# Tuning an antibody Fv against an SCP2 domain-containing protein

The target was an SCP2 domain-containing protein from Bacillaceae: MNVTLLQNGTRLNIARGYLSMVAVDNFLKRINHQPVVRILVPNEPVTVLIRNRKDACYLIFSKDKVEFIKEYNGEIDCELSGEEKMIQSILDGKIRLQEAIKLRHVQIECNYRTMLLLESFFWLQRVEG

The starting Fv, numbered sequentially along each chain, was: VH: QVQLVQSGAEVKKPGSSVKVSCKASGGSFDSFTLSWVRQAPGQGLEWMGSINLVLGVPNYAQKFQGRVTITADESTSTAYMELSSLRSEDTAVYYCARNYNRRTDHWGQGTLVTVSS VL: DIQMTQSPSSVSASVGDRVTITCRASQGIEFFLNWYQQKPGKAPKLLIYAASKLQSGVPSRFSGSGSGTDFTLTISSLQPEDFATYYCQQKGITSTFGQGTKVEIK

Backbone model:
Amino acid sequence: MNVTLLQNGTRLNIARGYLSMVAVDNFLKRINHQPVVRILVPNEPVTVLIRNRKDACYLIFSKDKVEFIKEYNGEIDCELSGEEKMIQSILDGKIRLQEAIKLRHVQIECNYRTMLLLESFFWLQRVEG
Amino acid sequence: QVQLVQSGAEVKKPGSSVKVSCKASGGSFDSFTLSWVRQAPGQGLEWMGSINLVLGVPNYAQKFQGRVTITADESTSTAYMELSSLRSEDTAVYYCARNYNRRTDHWGQGTLVTVSS
Amino acid sequence: DIQMTQSPSSVSASVGDRVTITCRASQGIEFFLNWYQQKPGKAPKLLIYAASKLQSGVPSRFSGSGSGTDFTLTISSLQPEDFATYYCQQKGITSTFGQGTKVEIK
Repeated sequence: MNVTLLQNGTRLNIARGYLSMVAVDNFLKRINHQPVVRILVPNEPVTVLIRNRKDACYLIFSKDKVEFIKEYNGEIDCELSGEEKMIQSILDGKIRLQEAIKLRHVQIECNYRTMLLLESFFWLQRVEG
Repeated sequence: QVQLVQSGAEVKKPGSSVKVSCKASGGSFDSFTLSWVRQAPGQGLEWMGSINLVLGVPNYAQKFQGRVTITADESTSTAYMELSSLRSEDTAVYYCARNYNRRTDHWGQGTLVTVSS
Repeated sequence: DIQMTQSPSSVSASVGDRVTITCRASQGIEFFLNWYQQKPGKAPKLLIYAASKLQSGVPSRFSGSGSGTDFTLTISSLQPEDFATYYCQQKGITSTFGQGTKVEIK
């Protein structure tokens, strides 16, 4: 049974996953309204698996758009794992990605160049704000 | 042309520690992480942990948490794995290996560590 | 940590045979599974990554399939140089290998 915020205002069925997805959705809205950011994306897409304790999603940075996909069977360039609240803080640009990794608030598996690129994308929200 | 060269074989007594080095050369040092994988004689591969050589932040297998310490020295392009409180079952060949985009595509030559009384 | 179970533990086959090795994860790992070949006295060699993608330089007789918890490595026509032990690996931020499958050529 799905319960939506519009129908009865409850967050029980979607709160855990929806809160993570809400932060992703908000990030997508911000970054997709910034075409200059996509100029920095390499010609080949950059795919990021974002994982918390119970949920996973794929964030894909392409020249055309940045998008979220729940099911993806291609290669990924980066896996970012951590508690939902910390992932939200990274996506909102409230903490630098490298700092969160060094403080062990999140774990990451990717090459260093991709990590720097992602940190730049996440920080760009602050420049617009 | 990434090359991974490990330190030489060691013989250790139970209760001591061993520290194996792995020097990376060729290619971009900042483009991958290094894993440590061991293999006891006649046995399978066992993943121990990994480190991003630039960030210096390790991840460990649960079995080894508390006994293994993985570090990196970016200036020398060298990673280290230290295993403490050695037991006879820690006798194994210890490999370092490069991870790139979730695949382990280059392996060091291996370091035999023998733990005997 | 995720457990990886390979089957069979060994297989004896002739040159030209089709060989199939399976790997089962204790929980879903999507497609984040690699296959390795290891010959005696040598370090492992990557064959397949992302469950089904062939590593550069690996002969096309090797193929991989599966997702979720059940994965398969297939050697379509066994060659003499394919005598080896094969390992699956789930690879994420941490990793686990299967126990290995020894392929012996008659």

Every structure and outcome here was predicted by computer, with nothing measured in a lab.

## The heavy-chain loops and CDR-L1

Trial 1 made H:D30->G + H:N59->D + H:N99->S + H:R103->Y (H: and L: mark the binder's heavy and light chains; unprefixed residues are the target's). According to the prediction, this variant bound far worse than its parent, the best design so far. In the parent, H:D30 lay against Y112, H:N59 hydrogen-bonded to Q107, H:N99 grazed E109 and H:R103 formed a salt bridge with E75. The variant could not be placed reliably, leaving the cause unresolved.

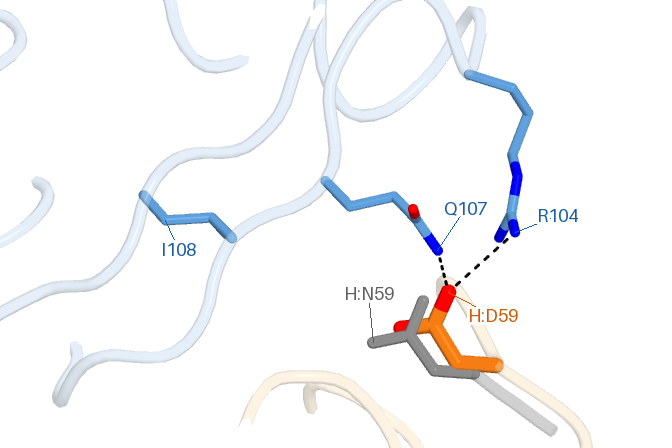
H:N59->D is shown near R104, Q107 and I108, with the old side chain gray, the new one orange and target residues blue. These views use one predicted model apiece and draw its polar contacts as dashes; the text goes by what most predictions agree on, which may be fewer bonds.

Trial 2 made L:F32->V. Carrying it, the binder was expected to attach more firmly, and it became the parent. The phenylalanine had rested on L49 and I76, whereas valine only brushed I76, and L:E30 lost its salt bridge with R51. However, H:F32 gained contact with I108, C110 and N111. A smaller light-chain residue may have let the heavy chain settle closer in this pose.

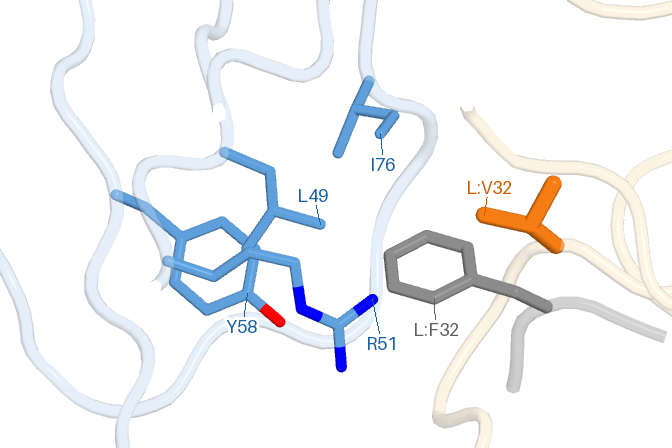
L:F32->V is shown with L49, R51, Y58 and I76.

For trial 3, H:F29->S + L:V32->F, the call was that predicted binding went down, so the parent stayed. Neither residue at H:29 touched the target steadily. The restored ring recovered its contacts with L49 and I76, while H:F32 left I108 and C110, largely reversing the previous trade.

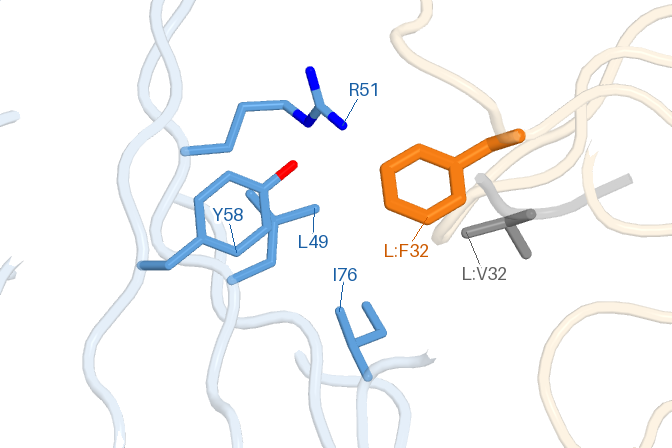
L:V32->F is shown with L49, R51, Y58 and I76.

Trial 4 made H:D30->G + H:F32->R + H:V57->A + H:Y100->F. The variant was predicted to bind far worse than the parent and was dropped. H:F32 had nestled among I108, C110, N111, Y112 and M115, and H:D30 had paired with R113. H:Y100 had leaned on N111, and H:V57 had skimmed I101, K102 and R104. Arginine plausibly suited the largely nonpolar patch poorly, but no dependable pose emerged to support this.

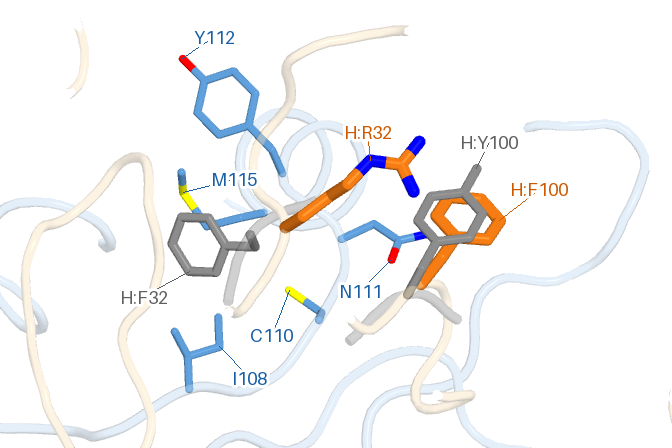
H:F32->R + H:Y100->F is laid onto the parent's pose beside I108, C110, N111, Y112 and M115.

## CDR-L1 and the surface around L49 and Y58

Trial 5 made H:N99->G + L:F31->W. Carrying both, the binder was expected to hold far less firmly, and neither was kept. Glycine gave up a light touch on E109. L:F31 had covered L49, Y58 and I76, but tryptophan lay against R53 instead, perhaps because it was too bulky for the original site. Contacts from CDR-H3 to N111 also disappeared.

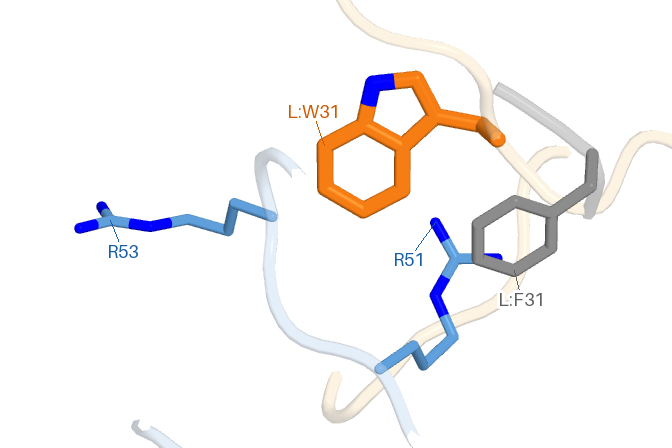
L:F31->W is shown near R51 and R53, with the parent laid onto the variant's pose.

For trial 6, L:E30->G, computed binding was sharply down, and the parent stood. Glutamate had only grazed Y58, and glycine made no lasting contact, so the local change explained little. Farther away, H:D30 stopped packing against R113, and H:F32 lost I108 and M115, suggesting an effect on how the whole Fv sat.

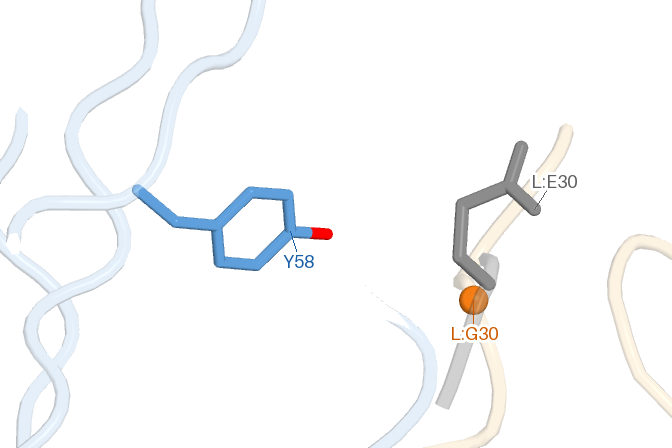
L:E30->G is shown beside Y58.

## CDR-H1 and the patch around Y112

Trial 7 made H:F29->S + H:F32->P + H:P58->A + L:V32->F. By the prediction, this variant bound far worse than the parent, and it was discarded. Proline at H:32 kept N111 and Y112 but lost I108, C110 and M115. H:S29 brushed Y112, and L:F32 again met L49 and I76. H:A58 preserved the hydrogen bond to R104, which came from its backbone and needed no particular side chain. Reduced coverage of the patch may have contributed to the decline.

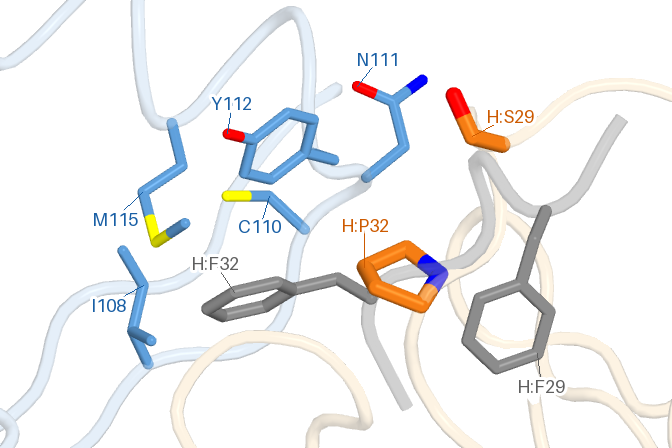
H:F32->P + H:F29->S is shown with I108, C110, N111, Y112 and M115.

Trial 8 made H:F32->L + L:F31->I. With this pair, the binder was modelled as attaching more firmly, and it became the parent. Leucine, still hydrophobic but more flexible, retained C110, N111, Y112 and M115. Isoleucine gave up the ring's contacts with L49, Y58 and I76, while neighboring L:E30 reached L49. H:D30 added a hydrogen bond to the Y112 backbone. Neither replacement could be credited alone.

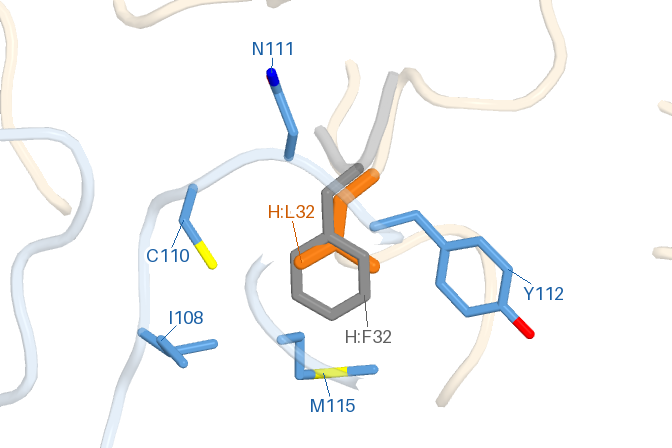
H:F32->L is shown with I108, C110, N111, Y112 and M115.

## The light chain at R51, I76 and E109

For trial 9, L:I31->N + L:K91->N, the call was a steep fall in predicted binding, and the parent remained. L:N31 gained a hydrogen bond to the G74 backbone where isoleucine had made no stable contact. Neutral L:N91, however, lost lysine's salt bridge with E109, and H:D30 lost its hydrogen bonds to Y112. These losses probably outweighed the new polar contacts.

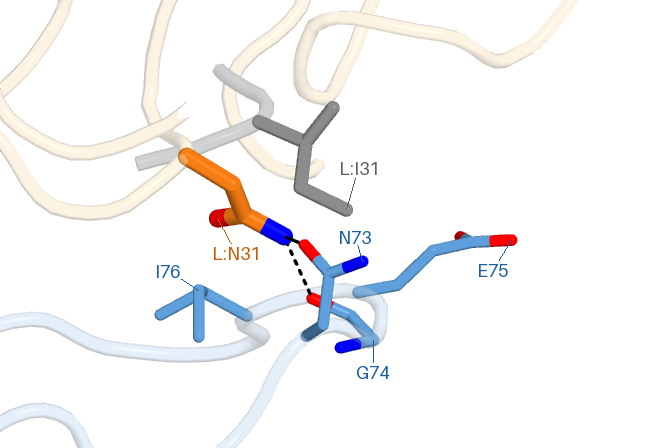
L:I31->N is shown with N73, G74, E75 and I76.

Trial 10 made L:V32->F alone. According to the prediction, the variant bound worse than the parent, so valine stayed. Both side chains rested on I76, but with phenylalanine present, H:L32 lost C110 and N111. In this pose, bulk at L:32 again seemed to cost packing in CDR-H1.

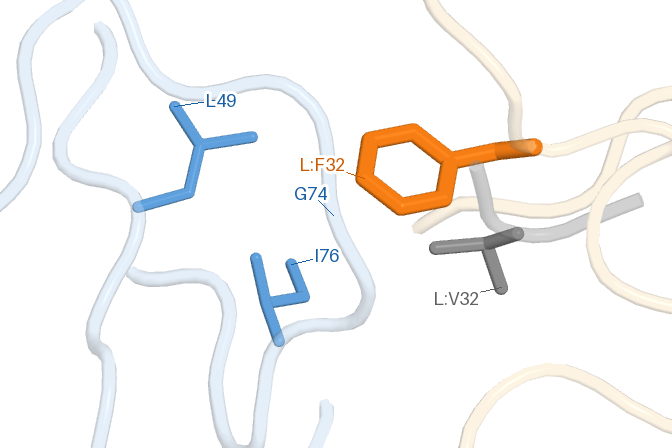
L:V32->F is shown with L49, G74 and I76.

Trial 11 made L:E30->G. Carrying it, the binder was expected to attach less firmly, and it was set aside. In this parent, glutamate lay against L49 and Y58 and formed a salt bridge with R51. Glycine, lacking a side chain, supplied neither packing nor charge, and H:L32 also slipped from C110 and N111.

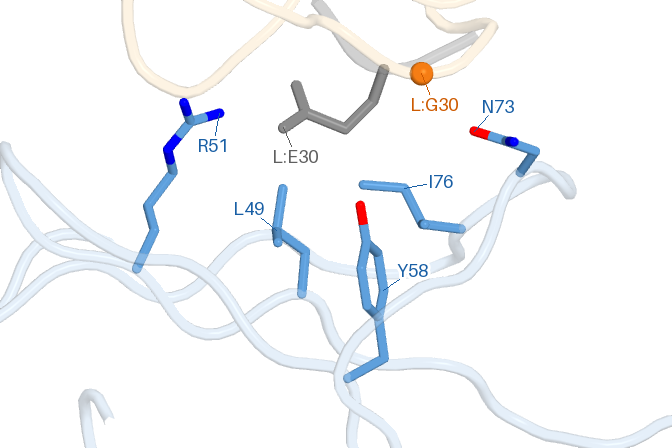
L:E30->G is shown with L49, R51, Y58, N73 and I76.

For trial 12, H:N99->L + L:E30->Y, modelled binding was far down, and the pair was rejected. Leucine lost asparagine's slight contact with E109. Tyrosine touched L49 and A56, but gave up Y58 and could not replace the charge pairing with R51. The pose shifted, and H:D30 lost hydrogen bonds to the backbones of Y112 and R113.

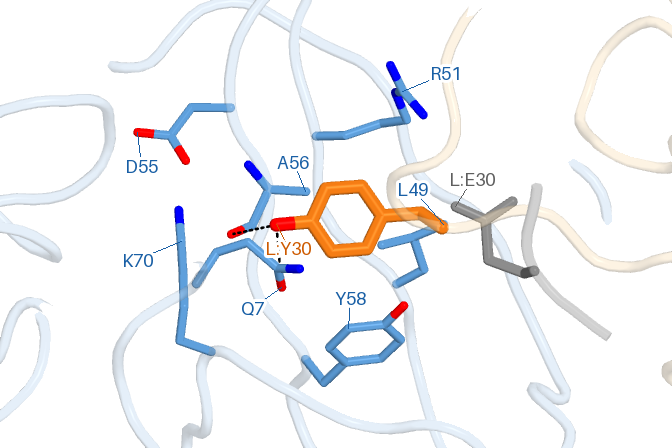
L:E30->Y is shown with nearby residues including L49, R51, A56 and Y58.

Trial 13 made L:K91->R. The prediction had this variant binding far worse than the parent, so lysine stayed. Arginine kept the E109 salt bridge, packed against that residue and added a backbone hydrogen bond to R51. Yet the pose moved, and H:D30 lost contacts with Y112 and R113. Positive charge alone was apparently insufficient, and arginine's larger head may have fitted less well.

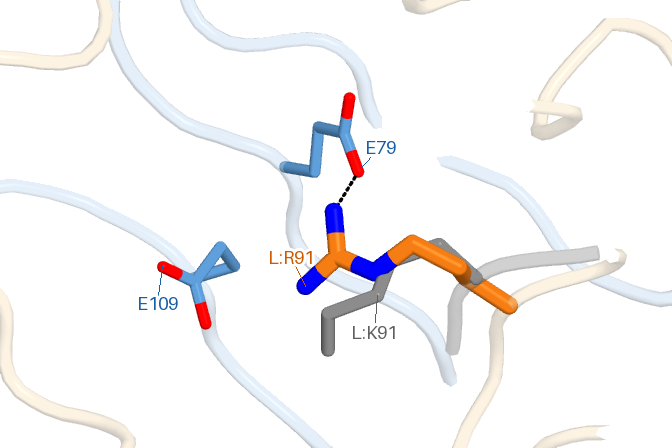
L:K91->R is shown near E79 and E109, with the parent laid onto the variant's pose.

## Both chains, from the R53 loop to Q107

Trial 14 made H:L53->R + L:E30->G + L:I31->F + L:V32->F. Carrying all four, the binder was predicted to attach more firmly, and it became the parent. The pose shifted: L:F32 lay on L49, R51 and K54, whereas valine had met I76, and L:F31 found a partner in A56. L:G30 surrendered glutamate's contacts and skimmed R53 and K54. H:L32 gained a backbone hydrogen bond with C110, while H:53 had no steady contact before or after. Two replacements that had hurt singly thus belonged to a favorable set, probably because their surroundings had changed.

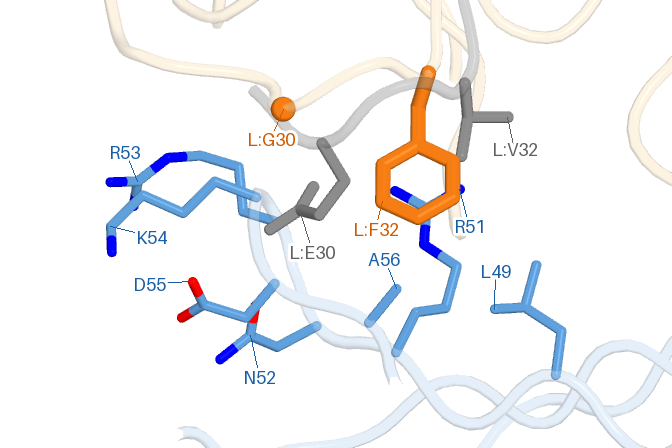
L:V32->F + L:E30->G is shown near L49 and R51 through A56, with the earlier binder laid onto the new pose.

For trial 15, H:S31->G + H:L32->Y + L:G92->A + L:I93->V, the call was a large drop in predicted binding, leaving the parent unchanged. Tyrosine held none of leucine's contacts with C110, N111, Y112 and M115, perhaps because its long, polar-tipped side chain did not fit. H:G31 swapped a backbone hydrogen bond to N111 for one with C110. L:A92 still grazed R51 but no longer Q107, and the shorter L:V93 lost S81 and the hydrogen bond to Q107.

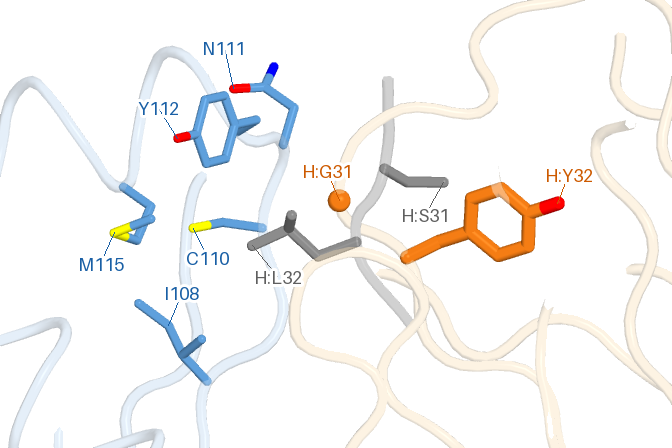
H:L32->Y + H:S31->G is shown with I108, C110, N111, Y112 and M115.

Trial 16 made H:L32->F + H:S50->R + L:I29->L + L:F32->Y. According to the prediction, the variant bound far worse than the parent, and it was not kept. It adopted a different pose, with H:F32 off the Y112 patch and L:Y32 moved to G74 and E75. L:L29 lost a faint touch on R53 and K54. Where serine had brushed Q107, H:R50 paired with E79 but also approached the like charge of R51, a possible source of repulsion.

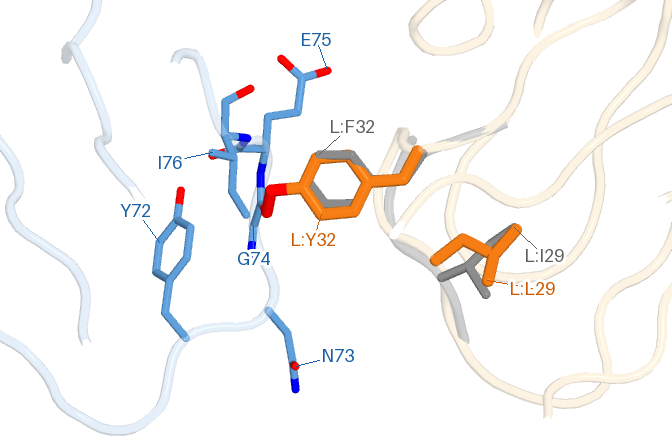
L:F32->Y + L:I29->L is shown near Y72 through I76, with the parent laid onto the variant's pose.

## The whole interface

The best design came from trial 14 and was predicted to bind far better than the start. With both CDR-L1 phenylalanines restored, its net replacements were H:F32->L + H:L53->R + L:E30->G.

Its sequence was: VH: QVQLVQSGAEVKKPGSSVKVSCKASGGSFDSLTLSWVRQAPGQGLEWMGSINRVLGVPNYAQKFQGRVTITADESTSTAYMELSSLRSEDTAVYYCARNYNRRTDHWGQGTLVTVSS VL: DIQMTQSPSSVSASVGDRVTITCRASQGIGFFLNWYQQKPGKAPKLLIYAASKLQSGVPSRFSGSGSGTDFTLTISSLQPEDFATYYCQQKGITSTFGQGTKVEIK

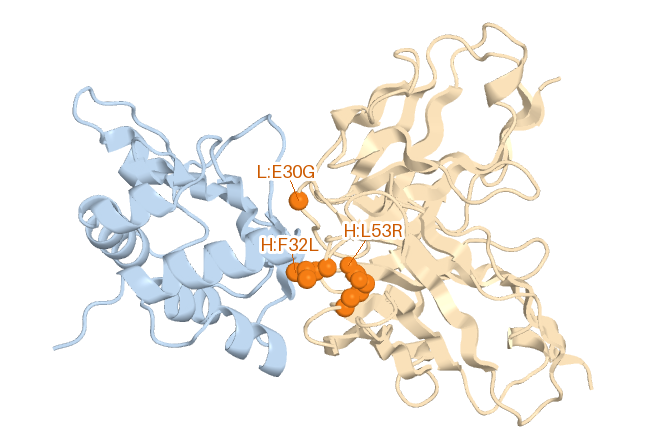
The final complex is shown with the target pale blue, the binder pale orange and side chains that differ from the start as orange spheres.

The predictions favored a medium-sized hydrophobic residue at H:32 against C110, N111, Y112 and M115, supported by CDR-H1 backbone hydrogen bonds. Nonpolar H:V54, H:L55 and H:V57 covered the neighboring helical surface. Acidic target residues were met by positive or polar partners: L:K91 at E79 and E109, H:R103 at E75, and H:N99 at E109. L:I93 supplied packing against S81 and Q107.

CDR-L1 preferences depended on the pose. The earlier one favored glutamate at L:30 with a small valine at L:32, while the final one accommodated glycine with phenylalanine against L49, R51 and K54, so these positions were best judged together.

The predictions argued against arginine at L:91. They also disfavored asparagine there, arginine, proline or tyrosine at H:32, and the replacements tried at H:D30 and H:N99, although these appeared only alongside other changes.